Our target was a NIPSNAP domain-containing protein from Actinomycetes, possibly a single domain of the full protein. The site was a stretch of beta strands with neighboring helices and loops.

Here is the target sequence: MSTVQLRRYQVKSGEMEGFVERWHLVLPARQQYGFEVLFAFVDRSTNQFVWAVSYEGDSDDFDAAEKRLMESPEGAAIRAEYQAADHRGRLPVELLDDMFITKVDVLHQIWPTT

We began with this helical, 94-residue minibinder: MEEEKKAQRKFIALIKDFIENADEVTEEILKKLKELFDEIEPYLTEEEAQKFALFINQFQDFVDSRDHLDEEGKEKKREKLERALRNWERYLRQ

Computed backbone of the complex, before any changes:
């Protein structure tokens, strides 16, 4: 059984390339802690970046693993990247118009079946 | 737990108070949002913390730029904050 988290970002016009570059920097830490990327897409029609991760277990297992990651040295690097200004002095959240988050305990995988 | 839900309700109430009173007490509300974030961050998921940081950044941007914007510009930034709040409320109802 796996728990899936969907993440969707509304990116400001012209900022997608920079946002994706910064996303790549935080990916290895998540993989080290057992989070597997299911997909990552740029939707050019809406200028959204959409990606999902899974973790083996239920939503409580997912949340515990995320806490272990974010309390770790690798998680400190993720938090540091969120506070790192780019060459124009802008943080990653400054490249976004919005974020659309979905609680992990409301997603139900229908395919592939178990 | 109930403490996490209680903390998020305080956050929403503070943001709603901002929407109603922003022109008069904007910097004080920003300080309260930052203080609330420091208090509740241990109870937030990583995504919720990012969403809060995004909202604080948008609020800070409004505060820093209001003296240099015309009424149309101020209204646009206010609309962005209101959409962000509605998006957050929808998330909390899930």
């Amino acid at each position: 059984m796996s728990t899936v988290q969907l993440r969707r970002y509304q990116v400001k016009s012209g900022e997608m390339e920079g946002f994706v570059e910064r996303w790549h920097l935080v990916l290895p830490a998540r993989q080290q802690y057992g989070f597997e990327v299911l997909f990552a897409f740029v939707d050019r029609s809406t200028n959204q970046f959409v990606w999902a991760v899974s973790y083996e277990g239920d939503s409580d297992d997912f949340d515990a693993a995320e806490k272990r990651l974010m309390e770790s040295p690798e998680g400190a690097a993720i938090r540091a990247e969120y506070q790192a200004a780019d060459h124009r002095g802008r943080l990653p959240v400054e490249l976004l118009d919005d974020m659309f988050i979905t609680k992990v305990d409301v997603l139900h995988q229908i395919w592939p079946t178990t | 737990m109930e403490e996490e839900k209680k903390a998020q309700r305080k956050f929403i109430a503070l943001i709603k108070d901002f929407i109603e009173n922003a022109d008069e007490v904007t910097e004080e509300i920003l300080k309260k949002l930052k203080e609330l974030f420091d208090e509740i961050e241990p109870y937030l998921t990583e995504e919720e913390a990012q969403k809060f940081a995004l909202f604080i950044n948008q609020f800070q941007d409004f505060v820093d730029s209001r003296d240099h914007l015309d009424e149309e510009g101020k209204e646009k930034k206010r609309e962005k904050l209101e959409r962000a709040l509605r998006n957050w409320e929808r998330y909390l109802r899930q």

All the structures and binding changes you will meet were computed, and none was measured at the bench.

At the start, the binder met the target mainly through helices 3 and 4. Its E46 and E47 faced target arginines, L54 lay against target V93 and M99, and K51 and K80 paired with target D98 and D97, respectively. A script chose the swaps and applied each set to the best design so far, which I'll call the baseline.

## Design 1: E46D/L92F

The E46D/L92F variant's predicted engagement with the target faded. On helix 3, binder E46 had formed salt bridges with target R7 and R30 and a hydrogen bond with Y82, while binder L92 only grazed target K103. The variant could not be placed reliably, so neither the shorter acid nor the added ring could be singled out. We kept the starting design.

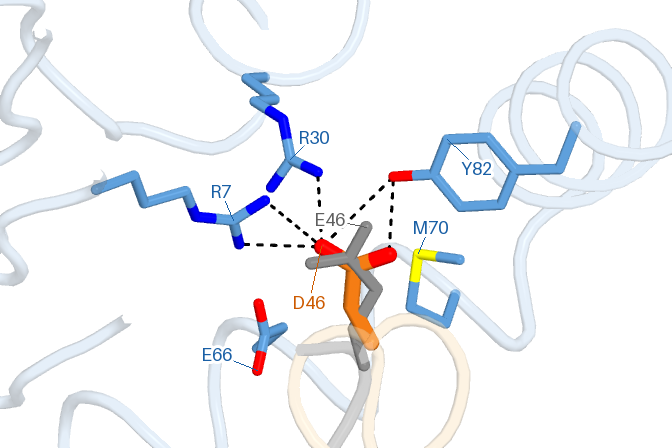
Binder swap E46D is shown with the old side chain in gray, the new one in orange, and target R7, R30, E66, M70 and Y82 in blue. These views use one predicted model apiece and draw its polar contacts as dashes; the description keeps to bonds found in a majority of the models.

## Design 2: L30V/N57Y

Under L30V/N57Y, predicted binding was better. On helix 3, binder N57 had rested against target E94. Tyrosine kept that contact and added a hydrogen bond to target K12, plausibly through its longer reach. Binder position 30 made no lasting contact either way, so Y57 was the likelier contributor, though it was not tested alone. Both swaps entered the baseline.

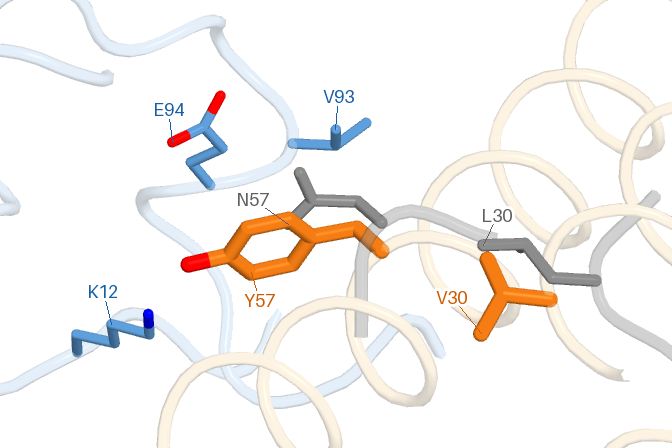
Binder swaps N57Y/L30V are shown with target K12, V93 and E94.

## Design 3: Q50D/K51Q/A53L

The Q50D/K51Q/A53L mutant was predicted to be strongly affinity-reducing. All three swaps sat on helix 3, where binder Q50 had leaned on target Y82 and M99, and binder K51 had bonded to target D98 and the M99 backbone. Binder A53 had no regular partner. No dependable arrangement emerged to show which change mattered, and the baseline stayed.

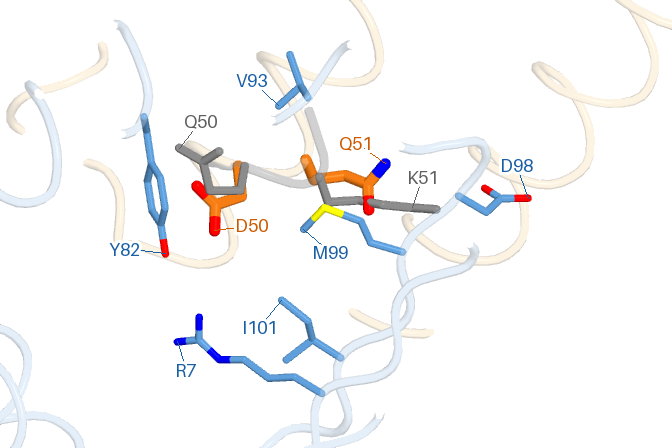
Binder swaps Q50D/K51Q are shown with target R7, Y82, D98 and M99.

## Design 4: E41P/E47A

When E41P/E47A was modeled, the complex was essentially unaffected. Alanine at binder position 47 lost the glutamate's hydrogen bond to target Q5 but still touched R7 and I101, suggesting that the acid was dispensable. Binder position 41, on helix 2, stayed out of contact. Elsewhere, a hydrogen bond to target K103 appeared and the one to K12 vanished. Neither swap was kept.

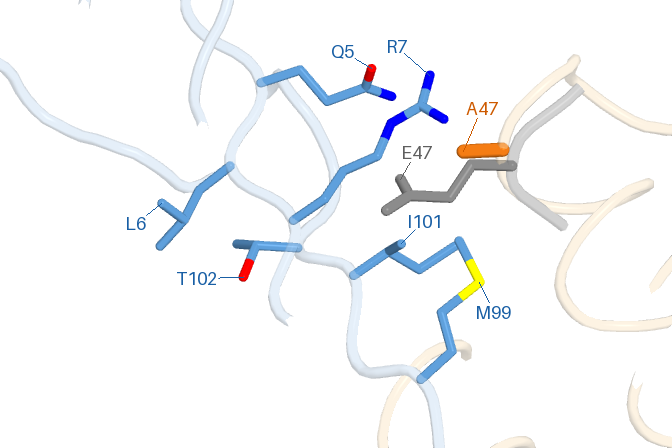
Binder swap E47A is shown with target Q5, R7 and I101.

## Design 5: E46Y/L54M/A84N/W88I

With E46Y/L54M/A84N/W88I, predicted engagement fell sharply. Tyrosine removed the charge facing target R7 and R30, and methionine replaced a leucine nestled against target V93, L96, D98 and M99. Binder A84 and W88, on helix 4, had only brushed the target. The variant's placement was too uncertain to apportion blame, and we set it aside.

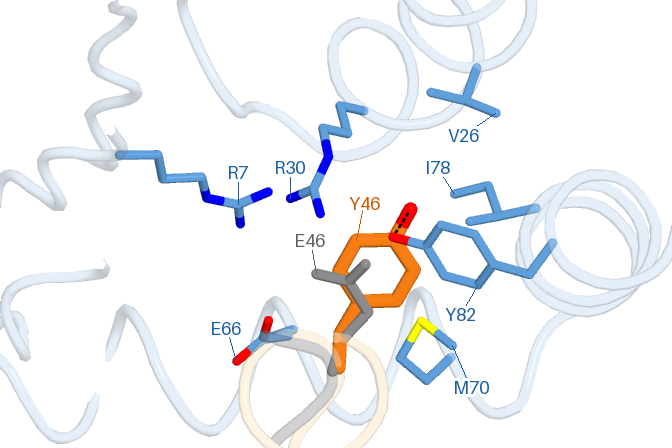
Binder swap E46Y is shown with target R7, R30, M70 and Y82.

## Design 6: Q58E/N87F/W88M

Under Q58E/N87F/W88M, computed binding was far worse. Binder Q58 had hydrogen-bonded to the backbone of target D97, and binder N87 to target D98. Glutamate would bring negative charge toward those acids, and phenylalanine cannot replace an amide's hydrogen bond. Either might have hurt, but there was no trustworthy complex to confirm it. The baseline held.

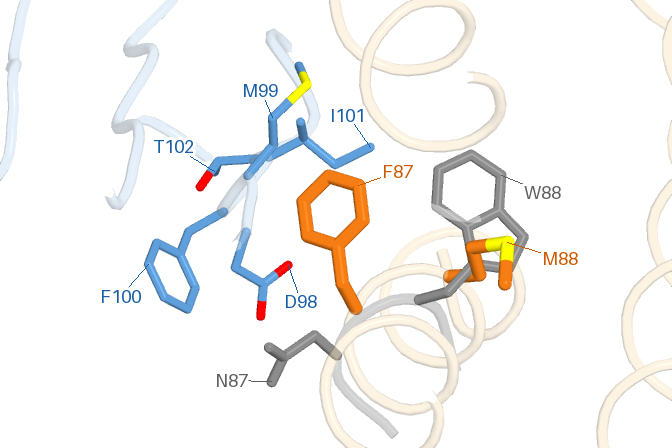
Binder swaps N87F/W88M are overlaid on the earlier design's pose, with target D98, F100 and I101.

## Design 7: Q50L/L54N

Prediction classed Q50L/L54N as strongly affinity-reducing. Binder position 50, beside target Y82 and M99, lost its polar end, while position 54 gained one where leucine had met target V93, L96 and M99. A small amide probably suited that greasy patch poorly, although the binder found no clear placement and the swaps were not separated. Both were dropped.

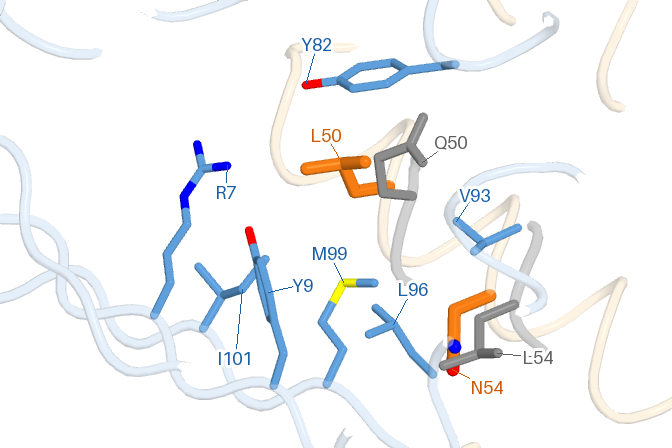
Binder swaps Q50L/L54N are shown with target R7, Y82, V93, L96 and M99.

## Design 8: E46V/K51E/L92S

When E46V/K51E/L92S was modeled, the complex was destabilized. Binder V46 touched target I78 and Y82 without the old salt bridges. Binder E51 lost its pairing with target D98, as expected of a charge reversal, and binder S92 stayed peripheral. The binder shifted, its E47 now pairing with target R30 and its R83 with target D98, but apparently that did not compensate. The baseline was unchanged.

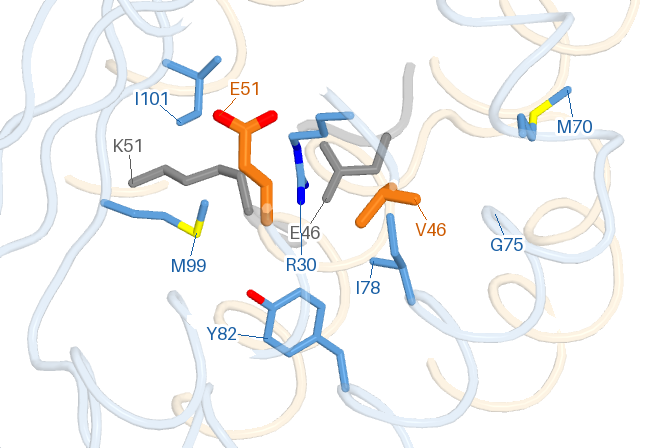
Binder swaps E46V/K51E are shown with target R30, I78, Y82, M99 and I101.

## Design 9: E46A/E47S/Q50D/K51Q

The E46A/E47S/Q50D/K51Q variant's engagement was predicted to weaken greatly. The salt bridges from binder positions 46 and 51 disappeared. In exchange, binder S47 hydrogen-bonded to target Q5, R7 and E66, and binder D50 paired with target R7. Binder L54 also slipped off target L96. These mixed changes did not readily explain so large a drop, and the set was discarded.

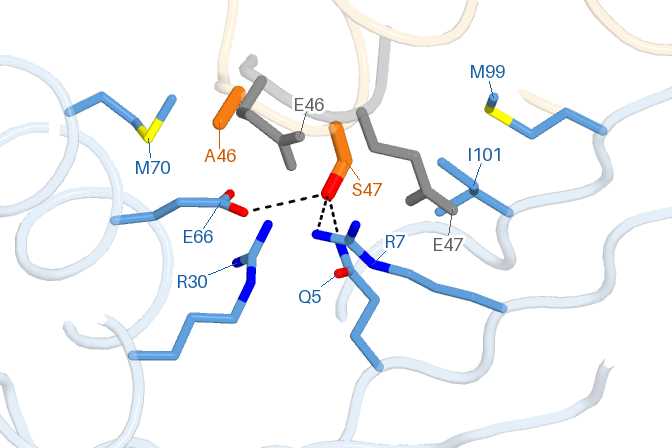
Binder swaps E47S/E46A are shown with target Q5, R7, R30, E66 and M70.

## Design 10: E46A/L54F

Under E46A/L54F, predicted binding was much worse. Alanine removed the binder's salt bridges to target R7 and R30, while phenylalanine added bulk at the position facing target V93, L96 and M99. Losing an acid near the arginines with no replacement may have been costly, but the modeled complex was too uncertain to tell. We stayed with the baseline.

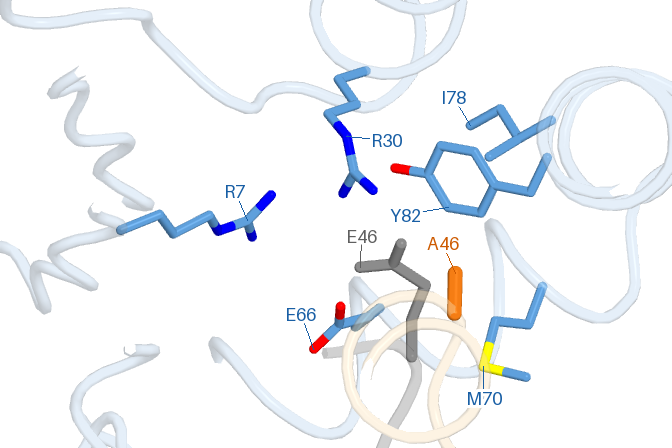
Binder swap E46A is shown with target R7, R30, E66 and Y82.

## Design 11: Y43K/E47S/K51Q

The Y43K/E47S/K51Q mutant was computed to be affinity-enhancing. Binder S47 kept the hydrogen bond to target Q5 and added others to R7 and E66. A small, neutral hydroxyl may fit between those opposite charges more comfortably than glutamate. Binder Q51 gave up the salt bridge to target D98 but held the M99 backbone, while binder K43, on helix 2, just skimmed target K67. Binder T45 also gained a hydrogen bond to target E66. All three swaps went forward together.

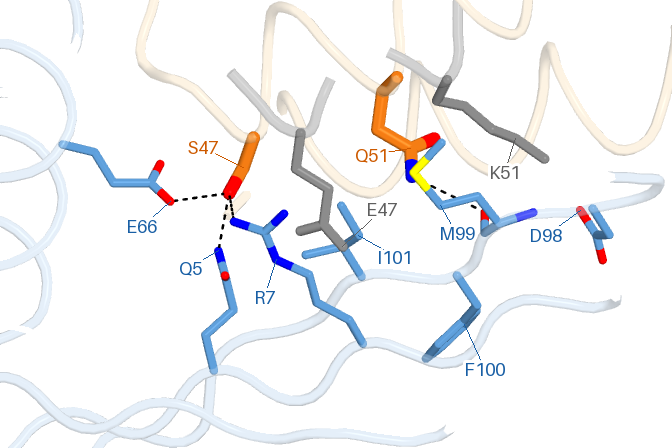
Binder swaps E47S/K51Q are shown with target Q5, R7, E66, D98 and M99.

## Design 12: E46M/R83K/Q94F

When E46M/R83K/Q94F was modeled, the complex was severely destabilized. Binder M46 lay against target E66, M70, I78 and Y82 but could not form salt bridges with R7 or R30. Binder K83 preserved the pairing with target D98, and the binder's terminal F94 lost a hydrogen bond to target T102. Arginines left without an acidic partner were again a possible cause, and nothing was carried forward.

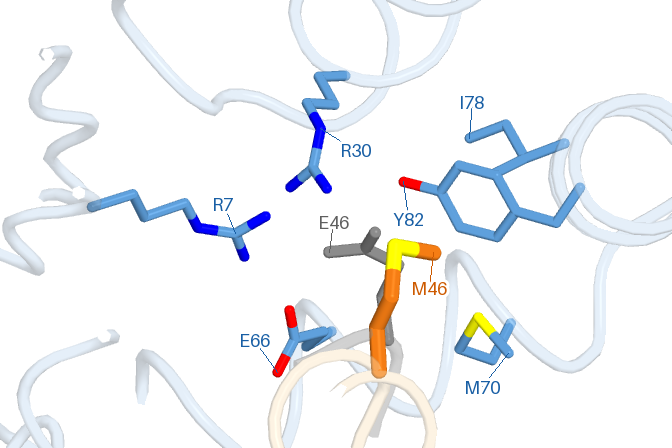
Binder swap E46M is shown with target R7, R30, M70, I78 and Y82.

## Design 13: K43R/N87K/Y91S

The K43R/N87K/Y91S variant's computed engagement dropped steeply. On helix 4, binder Y91 had hydrogen-bonded to target Q5 and rested on I101, and serine, presumably too short, did neither. Binder K87 made a salt bridge with target D98 in place of asparagine's hydrogen bonds, while binder R43 had no consistent contact. Binder S47 also lost its bonds to target Q5 and R7, suggesting a wider disturbance. The baseline remained.

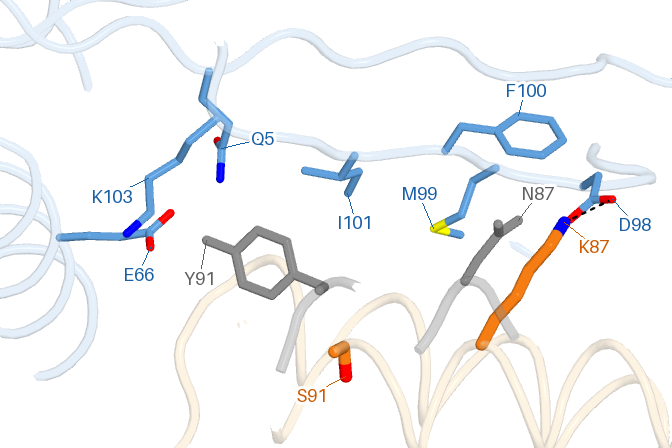
Binder swaps N87K/Y91S are shown with target Q5, D98, F100 and I101.

## Design 14: Q58N/K80H

Under Q58N/K80H, modeled binding was worse. On helix 4, binder K80 had formed a salt bridge with target D97, whereas histidine, usually neutral, touched that residue and bonded to its backbone. Binder position 58 was marginal before and after. Binder N87 lost its hydrogen bonds to target D98 and M99, so the cost may have been indirect. We kept neither swap.

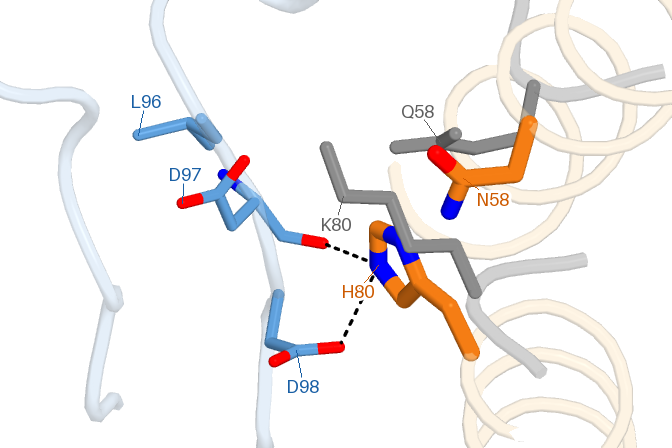
Binder swaps K80H/Q58N are shown with target L96, D97 and D98.

## Design 15: Q50D/L54F

Prediction classed Q50D/L54F as affinity-enhancing. Binder D50 traded a hydrogen bond with target Y82 for a salt bridge with R7. In this baseline, binder L54 had reached only target D98 and M99, and the broader phenylalanine ring also covered V93, L96 and D97. Binder K5 gained a salt bridge to target D63 as well. Both swaps had appeared in much poorer designs, so their value probably depended on their neighbors. The pair joined the baseline.

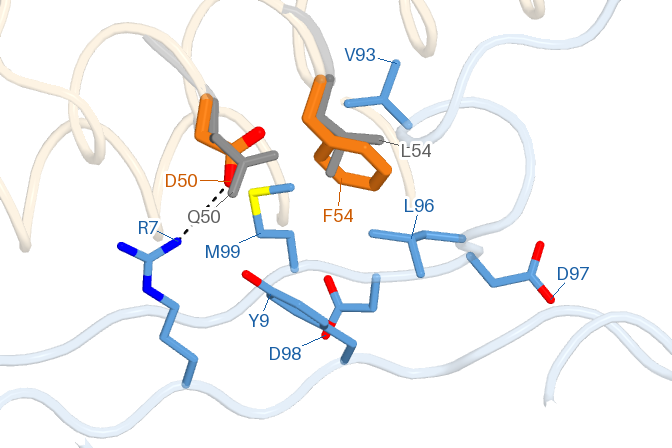
Binder swaps L54F/Q50D are shown with target R7, V93, L96, D97, D98 and M99.

## Design 16: M1S/I15M/E46A/A84I

When M1S/I15M/E46A/A84I was modeled, the complex was stabilized. Only position 46 among these consistently touched the target. Alanine surrendered the salt bridges to target R7 and R30 and kept contact with E66 and M70, while removing a negative charge from beside E66. With binder D50 now paired to target R7, relief of that repulsion may have outweighed the loss, though the other swaps could have helped indirectly. All four were kept.

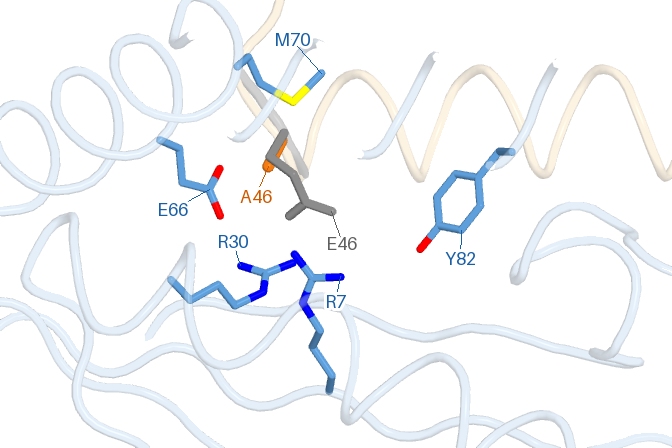
Binder swap E46A is shown with target R7, R30, E66, M70 and Y82.

## What the predictions favored

That last design was the best overall, with a confidently modeled interface and far better predicted binding than the start. It carried M1S/I15M/L30V/Y43K/E46A/E47S/Q50D/K51Q/L54F/N57Y/A84I.

Here is its sequence: SEEEKKAQRKFIALMKDFIENADEVTEEIVKKLKELFDEIEPKLTASEADQFAFFIYQFQDFVDSRDHLDEEGKEKKREKLERILRNWERYLRQ

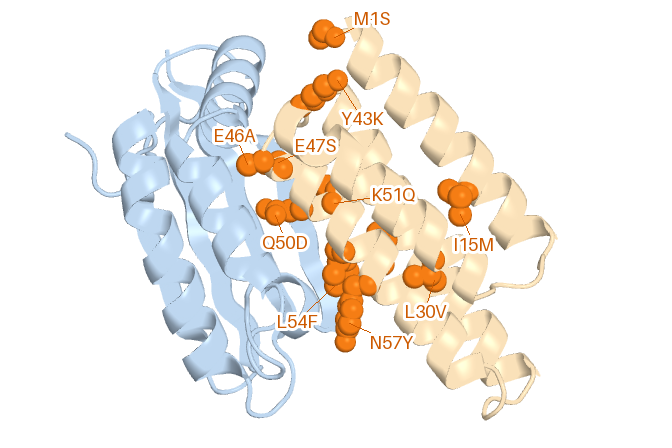
The whole final complex is shown with the target in pale blue, the binder in pale orange, and side chains that differ from the start as orange spheres.

So what did this target want? On binder helix 3, the predictions favored a small hydrogen-bonding serine at 47 for target Q5, R7 and E66, and an aspartate at 50 for target R7. Further along, they favored a broad hydrophobic ring at 54 for target V93, L96 and M99, and a tyrosine at 57 for target K12 and E94. Alanine at binder position 46 was favored only once those were all present.

On helix 4, the favored designs retained K80 and R83 near target D97 and D98, the amide of N87 near target F100, and the large Y91 against target I101. On helix 1, binder E4 and K5 ended up supplying complementary charges for target K67 and D63.

The predictions argued against designs that removed the binder's acid at 46 without another partner for target R7, put a small polar residue at 54, shrank 91, or placed acids at 51 or 58 near the target's aspartates. Because the swaps always came in groups, take these as preferences for combinations: every swap in designs 9 and 10, both predicted to bind far worse, ended up in the best design.